The target is shikimate kinase from Enterococcus faecalis, an enzyme that phosphorylates shikimate on the way to the aromatic amino acids. The site spans several helices and loops, mixing hydrophobic and charged side chains, and a 67-residue minibinder lays two helices against it.

Target sequence: MESIVLIGFMGAGKTTIGQSLANKLKMPHLDLDTALIEKIGRSIPDYFEKYGEAAFREQETQLLKELSKNTAVLSTGGGIVVGPENRSLLKSFQQVIYLHATPEELLKRITEDTENQRPLAIERSSKEIITLFESRKNFYEECAKMTIDTTNRSPEEIINEILQQLKE

Starting binder sequence: KTLEQLHPDYLGLMEYYFDRYQYAKDERKSGGATDEEVKYLYREFLKYFIKFLNSKEELEREARANQ

Backbone model:
Amino acid sequence: MESIVLIGFMGAGKTTIGQSLANKLKMPHLDLDTALIEKIGRSIPDYFEKYGEAAFREQETQLLKELSKNTAVLSTGGGIVVGPENRSLLKSFQQVIYLHATPEELLKRITEDTENQRPLAIERSSKEIITLFESRKNFYEECAKMTIDTTNRSPEEIINEILQQLKE
Amino acid sequence: KTLEQLHPDYLGLMEYYFDRYQYAKDERKSGGATDEEVKYLYREFLKYFIKFLNSKEELEREARANQ
Repeated sequence: MESIVLIGFMGAGKTTIGQSLANKLKMPHLDLDTALIEKIGRSIPDYFEKYGEAAFREQETQLLKELSKNTAVLSTGGGIVVGPENRSLLKSFQQVIYLHATPEELLKRITEDTENQRPLAIERSSKEIITLFESRKNFYEECAKMTIDTTNRSPEEIINEILQQLKE
Repeated sequence: KTLEQLHPDYLGLMEYYFDRYQYAKDERKSGGATDEEVKYLYREFLKYFIKFLNSKEELEREARANQ
């Protein structure tokens, strides 16, 4: 089985679902951002600050090409679909899974964290988050071979549906 | 120019730290991450989120001033 790539907006659960799916399939789990840190030899924040986004996206594209040859579950960052080169590359993978949630649910996951007191800035940010989601939505849909709705579902339910759809 | 074109690293880092934070919360349940790691990731997410929001306000303010 070739690599299975998970894409989705921030808060969609890509890393948590990716690890659980990899365990069930007895495949390695690779977090693309973690693998990038190893490749570039510095933290992602430091790389962005020193070299900028364009250089980062170039490294991201190269690593995604290299990993297309592997058998693994790949968890990706929310911005992986922004560049057309990455979208073209993602469309060449046999399995790209879009972990979808409604913008209202994603907003809840981002702004209604029960562990932390919510700053006023976050409460007032719903428009910005929805705008970002809308700017990315069609790109996720373009790249996906499978779309899984995660709204109001447990990780176990999500994994079971993925496994069922992989059997076809 | 859009905010994404001017300050893409704020947006990228905001998304990176939020996803790390969510994963670290799950790992903490099984002892794979500490409370301090979870708090650190949330603070970094907030830092870049606030930078992103402030940059958008500044860009909008400059656009009106230059009309």

All structures and outcomes here are computed predictions, with no binding measurements behind them. Each mutant of the binder is compared with the parent sequence, the best design so far, and its edits are carried forward only where stated.

Binder Leu53 rests against target Ala121, Ser125 and Glu128. What comes of changing leucine 53 to isoleucine?

Prediction: The mutant scores above the starting design and becomes the parent sequence. Ile53 keeps target Ser125 and Glu128 but leaves Ala121. The contacts do not explain the gain, though isoleucine's branching may fit this surface better.

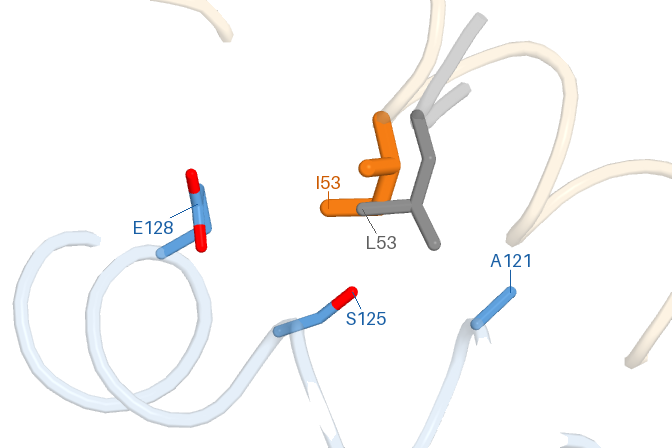
Leucine 53 to isoleucine, with the old side chain gray, the new one orange, and target Ala121, Ser125 and Glu128 blue. Here and below, any dashes link polar atoms that lie close in one sampled model; some don't hold up in repeat predictions, and the text doesn't count them.

Binder Asp9 lies against target Phe48. How does aspartate 9 to tyrosine fare?

Prediction: The edit is predicted to be neutral. Tyr9 touches target Phe48 and Glu49, but salt bridges from binder Glu4 and Lys56 disappear, perhaps offsetting the added packing.

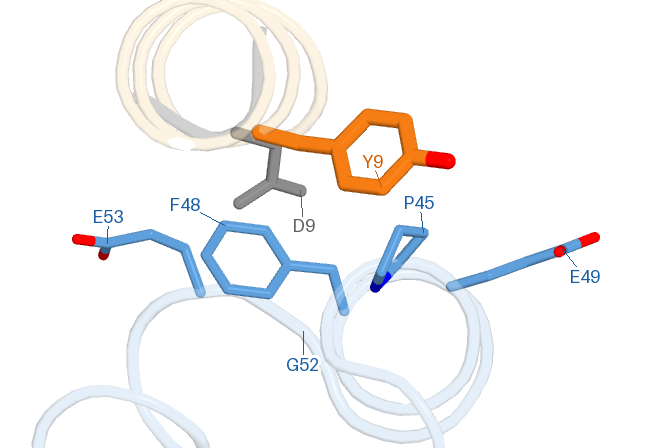
Aspartate 9 to tyrosine, near target Phe48, Glu49 and Glu53.

Binder Arg20 forms a salt bridge with target Asp31 and a hydrogen bond with Thr34. What does arginine 20 to asparagine do?

Prediction: Predicted affinity is about the same. The shorter Asn20 makes no lasting target contact, suggesting that arginine's polar bonds bring little net benefit.

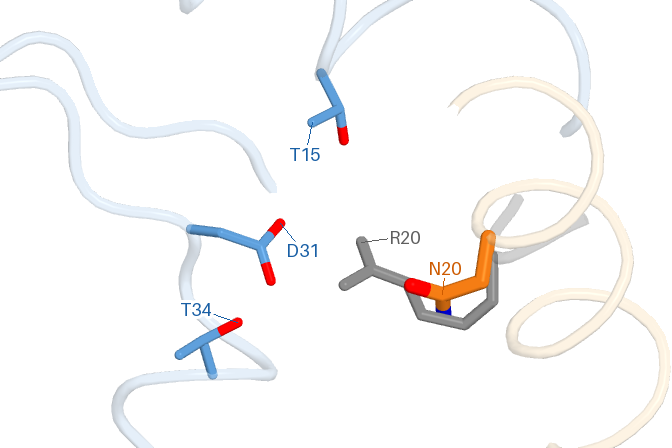
Arginine 20 to asparagine, with target Thr15, Asp31 and Thr34.

Binder Glu15 touches target Met10 and pairs with Arg136, while binder Asp26 hydrogen-bonds to target Thr16. What follows from glutamate 15 to tyrosine plus aspartate 26 to threonine?

Prediction: Predicted affinity falls. Tyr15 fits among target Phe9, Met10, Gly78, Gly79 and Leu132 and hydrogen-bonds to Arg136, while Thr26 only grazes target Thr16. Broader packing may not repay the lost salt bridge and hydrogen bond, but neither edit can be blamed alone.

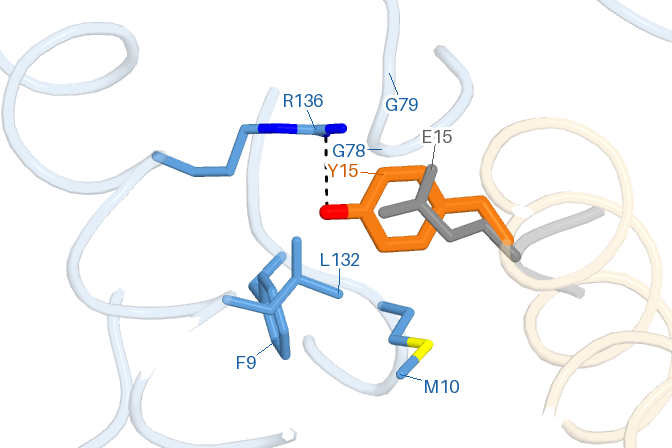
Glutamate 15 to tyrosine, among target Phe9, Met10, Leu132 and Arg136.

Binder Tyr23 sits on target Thr15, and binder Tyr42 brushes target Gln117, Pro119 and Ile122. How do tyrosine 23 to phenylalanine and tyrosine 42 to arginine fare together?

Prediction: The mutant scores about level with the parent sequence. Phe23 covers target Thr15, Thr16 and Gln19, and Arg42 hydrogen-bonds to the backbone of target Asp113. Binder Phe49 loses target Ile122 and Ile129, possibly cancelling those gains.

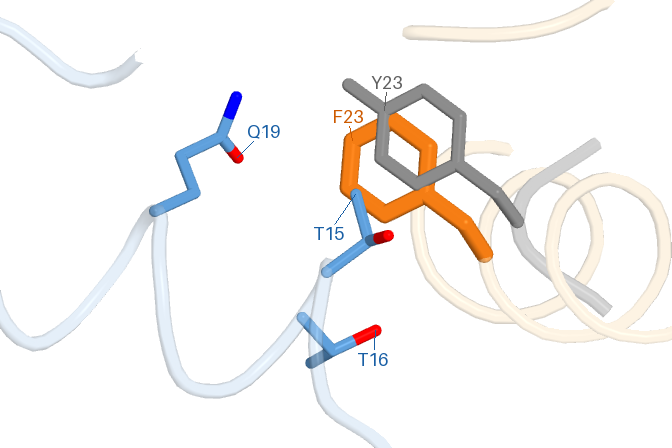
Tyrosine 23 to phenylalanine, beside target Thr15, Thr16 and Gln19.

Binder Glu15 spans target Met10 and Arg136, and binder Ile53 meets target Ser125 and Glu128. What about glutamate 15 to aspartate with isoleucine 53 to phenylalanine?

Prediction: This mutant is less likely to bind, by the model. Asp15 keeps target Met10 but trades Arg136 for Lys14 and the Gly78 backbone. Phe53 adds target Ile129. The redirected salt bridge may be costly, although the bulky ring could also contribute.

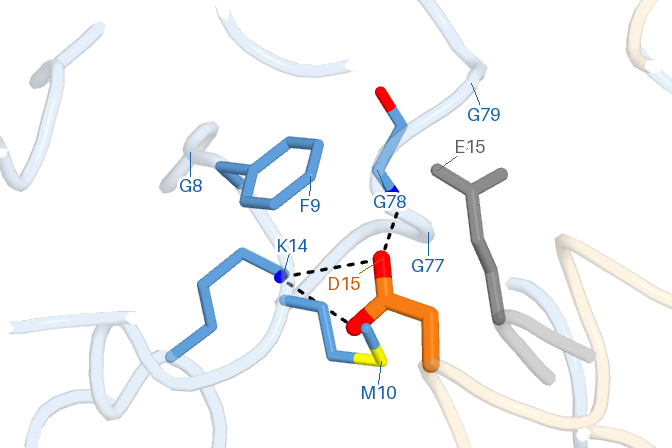
Glutamate 15 to aspartate, near target Met10, Lys14 and Gly78.

What does glutamate 15 to aspartate do alone, given the glutamate's contacts with target Met10 and Arg136?

Prediction: The edit is predicted to be deleterious. This time Asp15 keeps the salt bridge to target Arg136 but loses Met10. One methylene shorter than glutamate, aspartate seems unable to hold both partners at once.

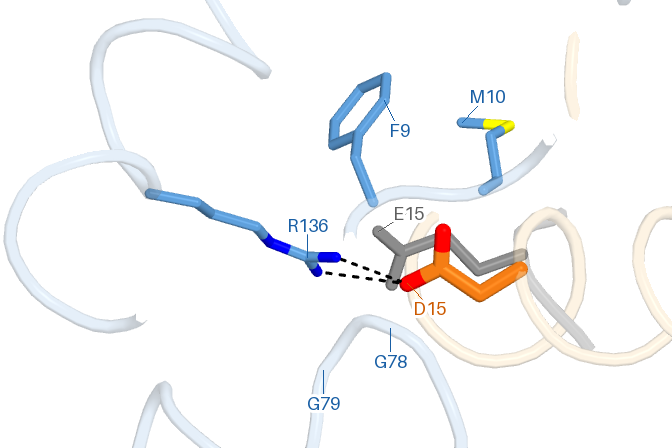
Glutamate 15 to aspartate, with target Phe9, Met10 and Arg136.

Binder Tyr42 only skims target Gln117, Pro119 and Ile122. What is the effect of tyrosine 42 to threonine?

Prediction: Predicted affinity holds steady. The smaller Thr42 settles against target Thr114, so a large ring appears unnecessary here.

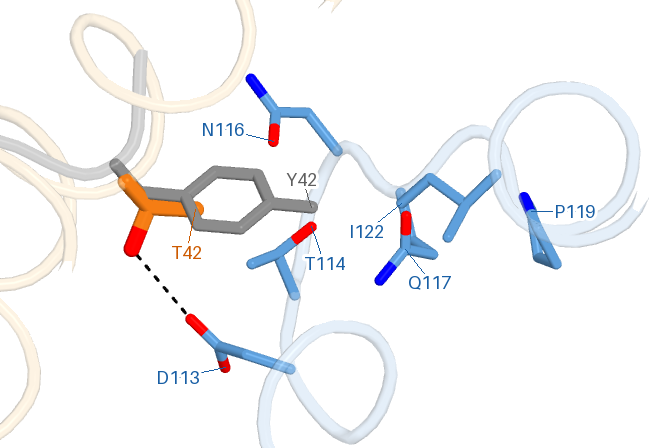
Tyrosine 42 to threonine, near target Thr114, Gln117, Pro119 and Ile122.

Binder Ile53 presses against target Ser125 and Glu128. How does isoleucine 53 to lysine compare?

Prediction: Predicted affinity is lower. Lys53 hydrogen-bonds to target Ser125 and touches Glu128 without forming a salt bridge, while binder Lys56 loses its own bridge to that glutamate. A flexible, charged chain probably fits here less well than a compact hydrophobic one.

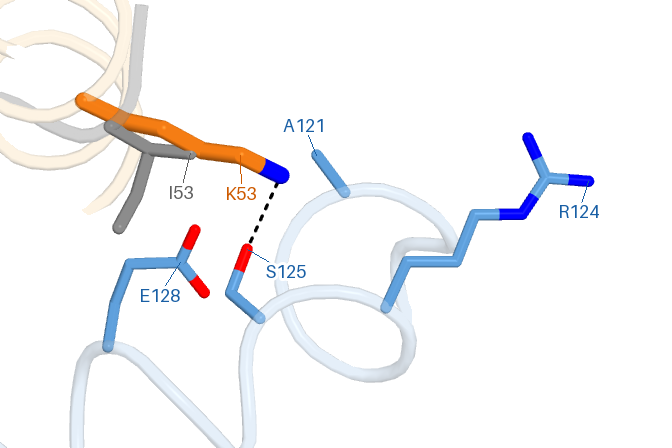
Isoleucine 53 to lysine, facing target Arg124, Ser125 and Glu128.

Binder Pro8 touches target Glu53, and binder Leu13 lies on target Pro45 and Phe48. What happens with proline 8 to asparagine and leucine 13 to tyrosine?

Prediction: The pair is predicted to be neutral. Both positions keep their partners, and Tyr13 adds hydrogen bonds to the backbone of target Pro45 and Glu49. Such bonds may do little more than replace bonds to water.

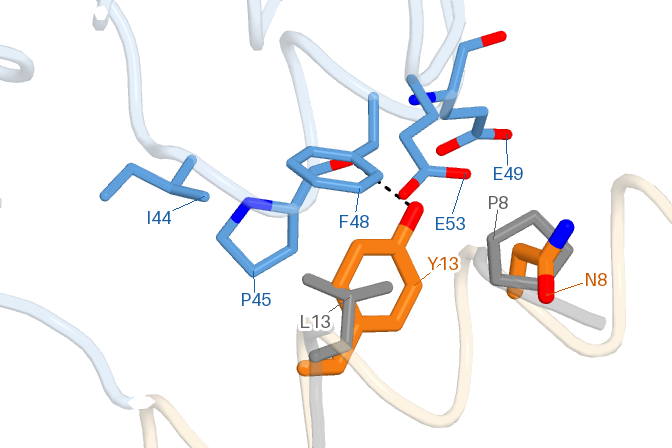
Proline 8 to asparagine and leucine 13 to tyrosine, with target Pro45, Phe48, Glu49 and Glu53.

Binder Leu3 makes glancing contact with target Glu128. Does leucine 3 to isoleucine matter?

Prediction: The mutant is about as likely to bind as the parent sequence, by the model. Ile3 has no stable partner on the target, which suggests a peripheral position.

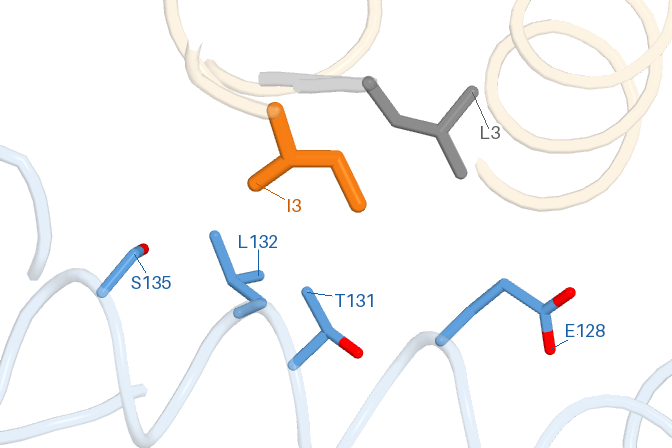
Leucine 3 to isoleucine, near target Glu128 and Leu132.

Binder Leu11 meets target Leu132, and binder Tyr23 meets target Thr15. What results from leucine 11 to tyrosine with tyrosine 23 to asparagine?

Prediction: The mutant scores below the parent sequence. Both contacts survive, with added hydrogen bonds from Tyr11 to target Arg136 and from Asn23 to target Thr15. Binder Tyr21 stops packing against target Asp113, but the contacts offer no clear cause, and the edits' effects cannot be separated.

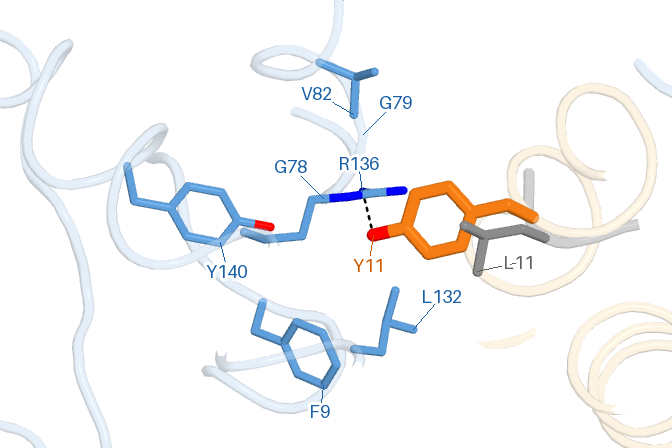
Leucine 11 to tyrosine, beside target Leu132 and Arg136.

Binder Pro8 rests on target Glu53, and binder Gln22 scarcely reaches target Arg109. What do proline 8 to leucine and glutamine 22 to arginine do together?

Prediction: Predicted affinity rises sharply, and both edits join Ile53 in the parent sequence. Leu8 still touches target Glu53. Arg22 forms a salt bridge with target Asp113 and lies along Arg109 despite their like charges. The new bridge may help, as may replacing proline with a residue that favors a helix, but neither edit is tested alone.

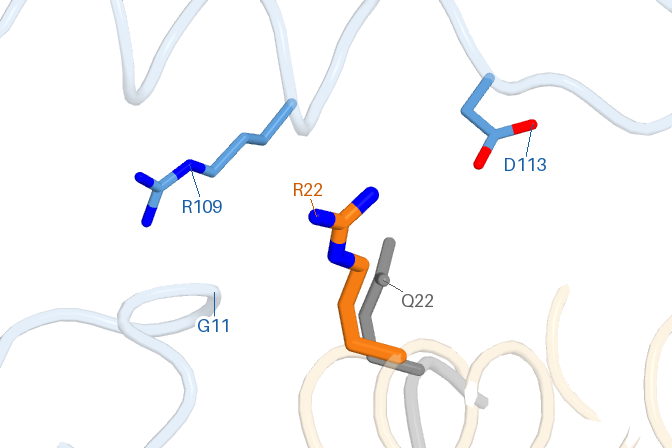
Glutamine 22 to arginine, with target Gly11, Arg109 and Asp113.

Binder Asn54 has no regular contact with the target. How does asparagine 54 to aspartate fare?

Prediction: The mutant scores about even with the new parent sequence. Asp54 also finds no partner, so its charge probably stays in solvent.

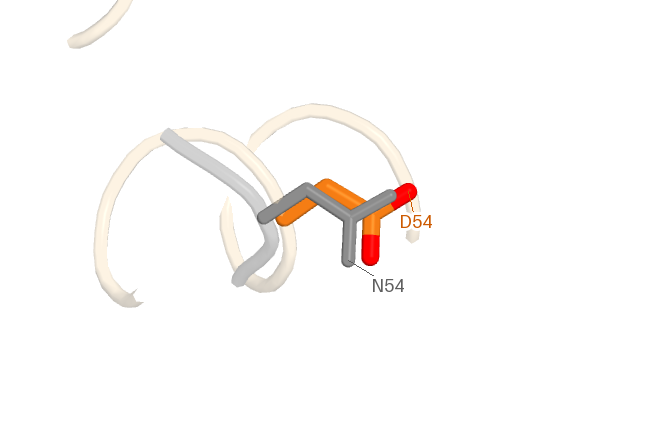
Asparagine 54 to aspartate, with no target residue near enough to show.

Neither Glu27 nor Asn54 of the binder consistently touches the target. What if glutamate 27 to glutamine accompanies asparagine 54 to aspartate?

Prediction: Predicted affinity is essentially unchanged. Gln27 stays unengaged, while Asp54 now pairs with target Arg124. That salt bridge is absent from the single mutant, so it is probably marginal.

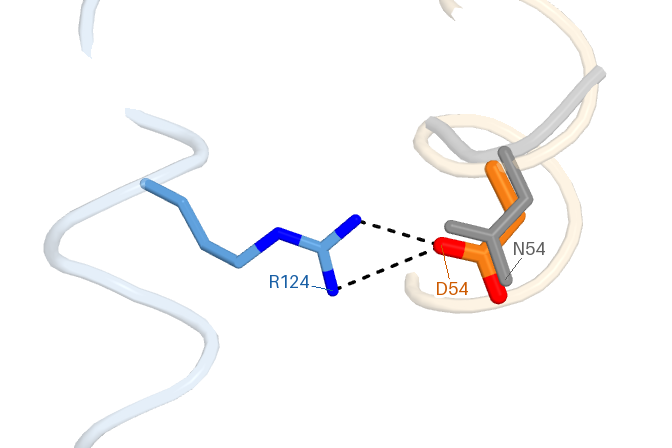
Asparagine 54 to aspartate, beside target Arg124.

Binder Leu6, like Asn54, lacks a firm target contact. What comes of leucine 6 to glutamate with asparagine 54 to aspartate?

Prediction: The combination is predicted to be neutral. Neither new carboxylate engages the target, which likely explains the tolerance.

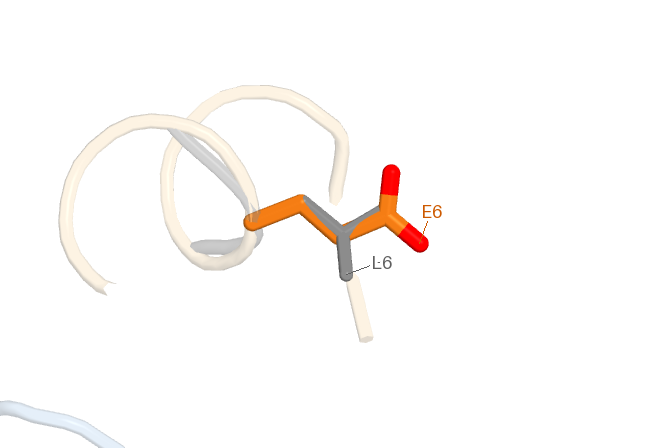
Leucine 6 to glutamate, with no target residue close enough to draw.

Binder Asp9 touches target Phe48 and now hydrogen-bonds to the backbone of target Glu53. What does aspartate 9 to isoleucine change?

Prediction: The mutant scores much like the parent sequence. Ile9 gives up the hydrogen bond and nestles against target Phe48 and Gly52. With tyrosine also neutral, this position appears permissive.

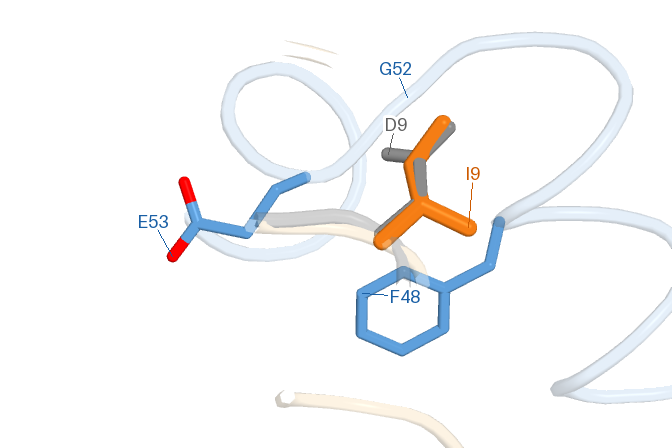
Aspartate 9 to isoleucine, near target Phe48, Gly52 and Glu53.

Binder Asp19 touches target Met10, hydrogen-bonds to the Gly11 backbone and pairs with Lys14, while binder Asp26 bonds to target Thr16. How do aspartate 19 to serine and aspartate 26 to leucine fare?

Prediction: Together they are predicted to be deleterious. Ser19 merely brushes target Thr15, and Leu26 touches target Thr16 without a hydrogen bond. Backbone amides and a lysine suit a carboxylate, so losing Asp19 is a plausible cause, though losing Asp26 may matter too.

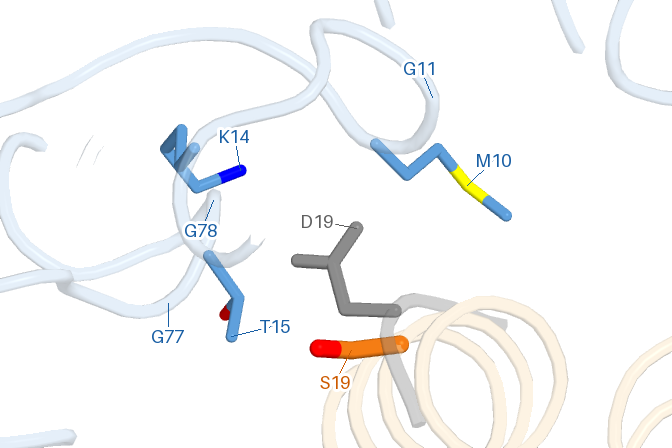
Aspartate 19 to serine, among target Met10, Gly11, Lys14 and Thr15.

Binder Lys1 hydrogen-bonds to the backbone of target Phe48 and Glu49, and binder Arg20 engages target Thr15 and Asp31. What about lysine 1 to arginine with arginine 20 to lysine?

Prediction: Predicted affinity stays about level. Arg1 adds a bond to the backbone of target Lys50, while Lys20 keeps the salt bridge to target Asp31 but loses Thr15. Both edits preserve charge and seem to amount to an even exchange.

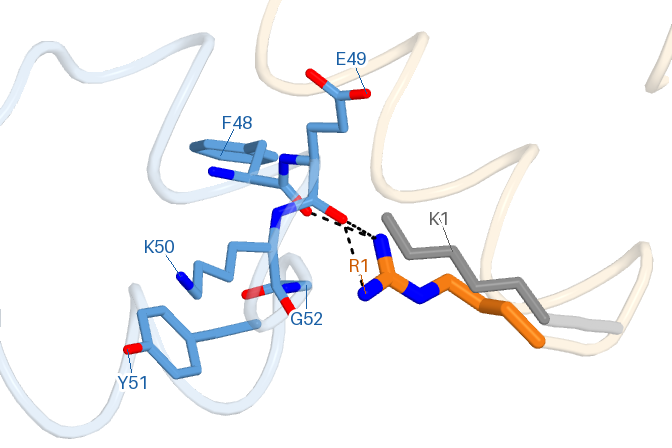
Lysine 1 to arginine, beside target Phe48, Glu49 and Lys50.

The best design overall carries proline 8 to leucine, glutamine 22 to arginine and leucine 53 to isoleucine. Its predicted affinity is far higher than that of the start, and its interface is modelled with confidence.

Final binder sequence: KTLEQLHLDYLGLMEYYFDRYRYAKDERKSGGATDEEVKYLYREFLKYFIKFINSKEELEREARANQ

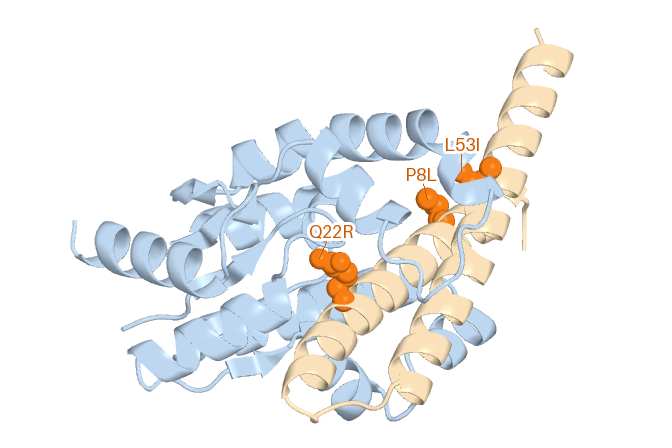
The final complex, with the target pale blue, the binder pale orange and side chains that differ from the start as orange spheres.

The predictions favor a first helix that brings acidic side chains to the region around target Met10. Binder position 15 has the clearest preference, a glutamate long enough to reach both target Met10 and Arg136. Binder Asp19, facing target Gly11 and Lys14, and binder Asp26, facing target Thr16, also look worth keeping, as do binder Leu11 and Tyr23, although that evidence comes from paired edits. The largest predicted gain comes from binder Leu8 and Arg22 together, against target Glu53 and Asp113 respectively.

On the second helix, the predictions favor isoleucine at position 53, against target Ser125 and Glu128. Binder Leu46 and Phe49 supply hydrophobic packing around target Ile122, as binder Met14 and Phe18 do around target Met10, but no edit tests them. Binder positions 3, 9, 20, 42 and 54 accept the substitutions tried without benefit. The predictions argue against shortening binder Glu15, placing lysine at 53, or giving up the carboxylates at 15, 19 and 26, even when the replacements touch more of the target.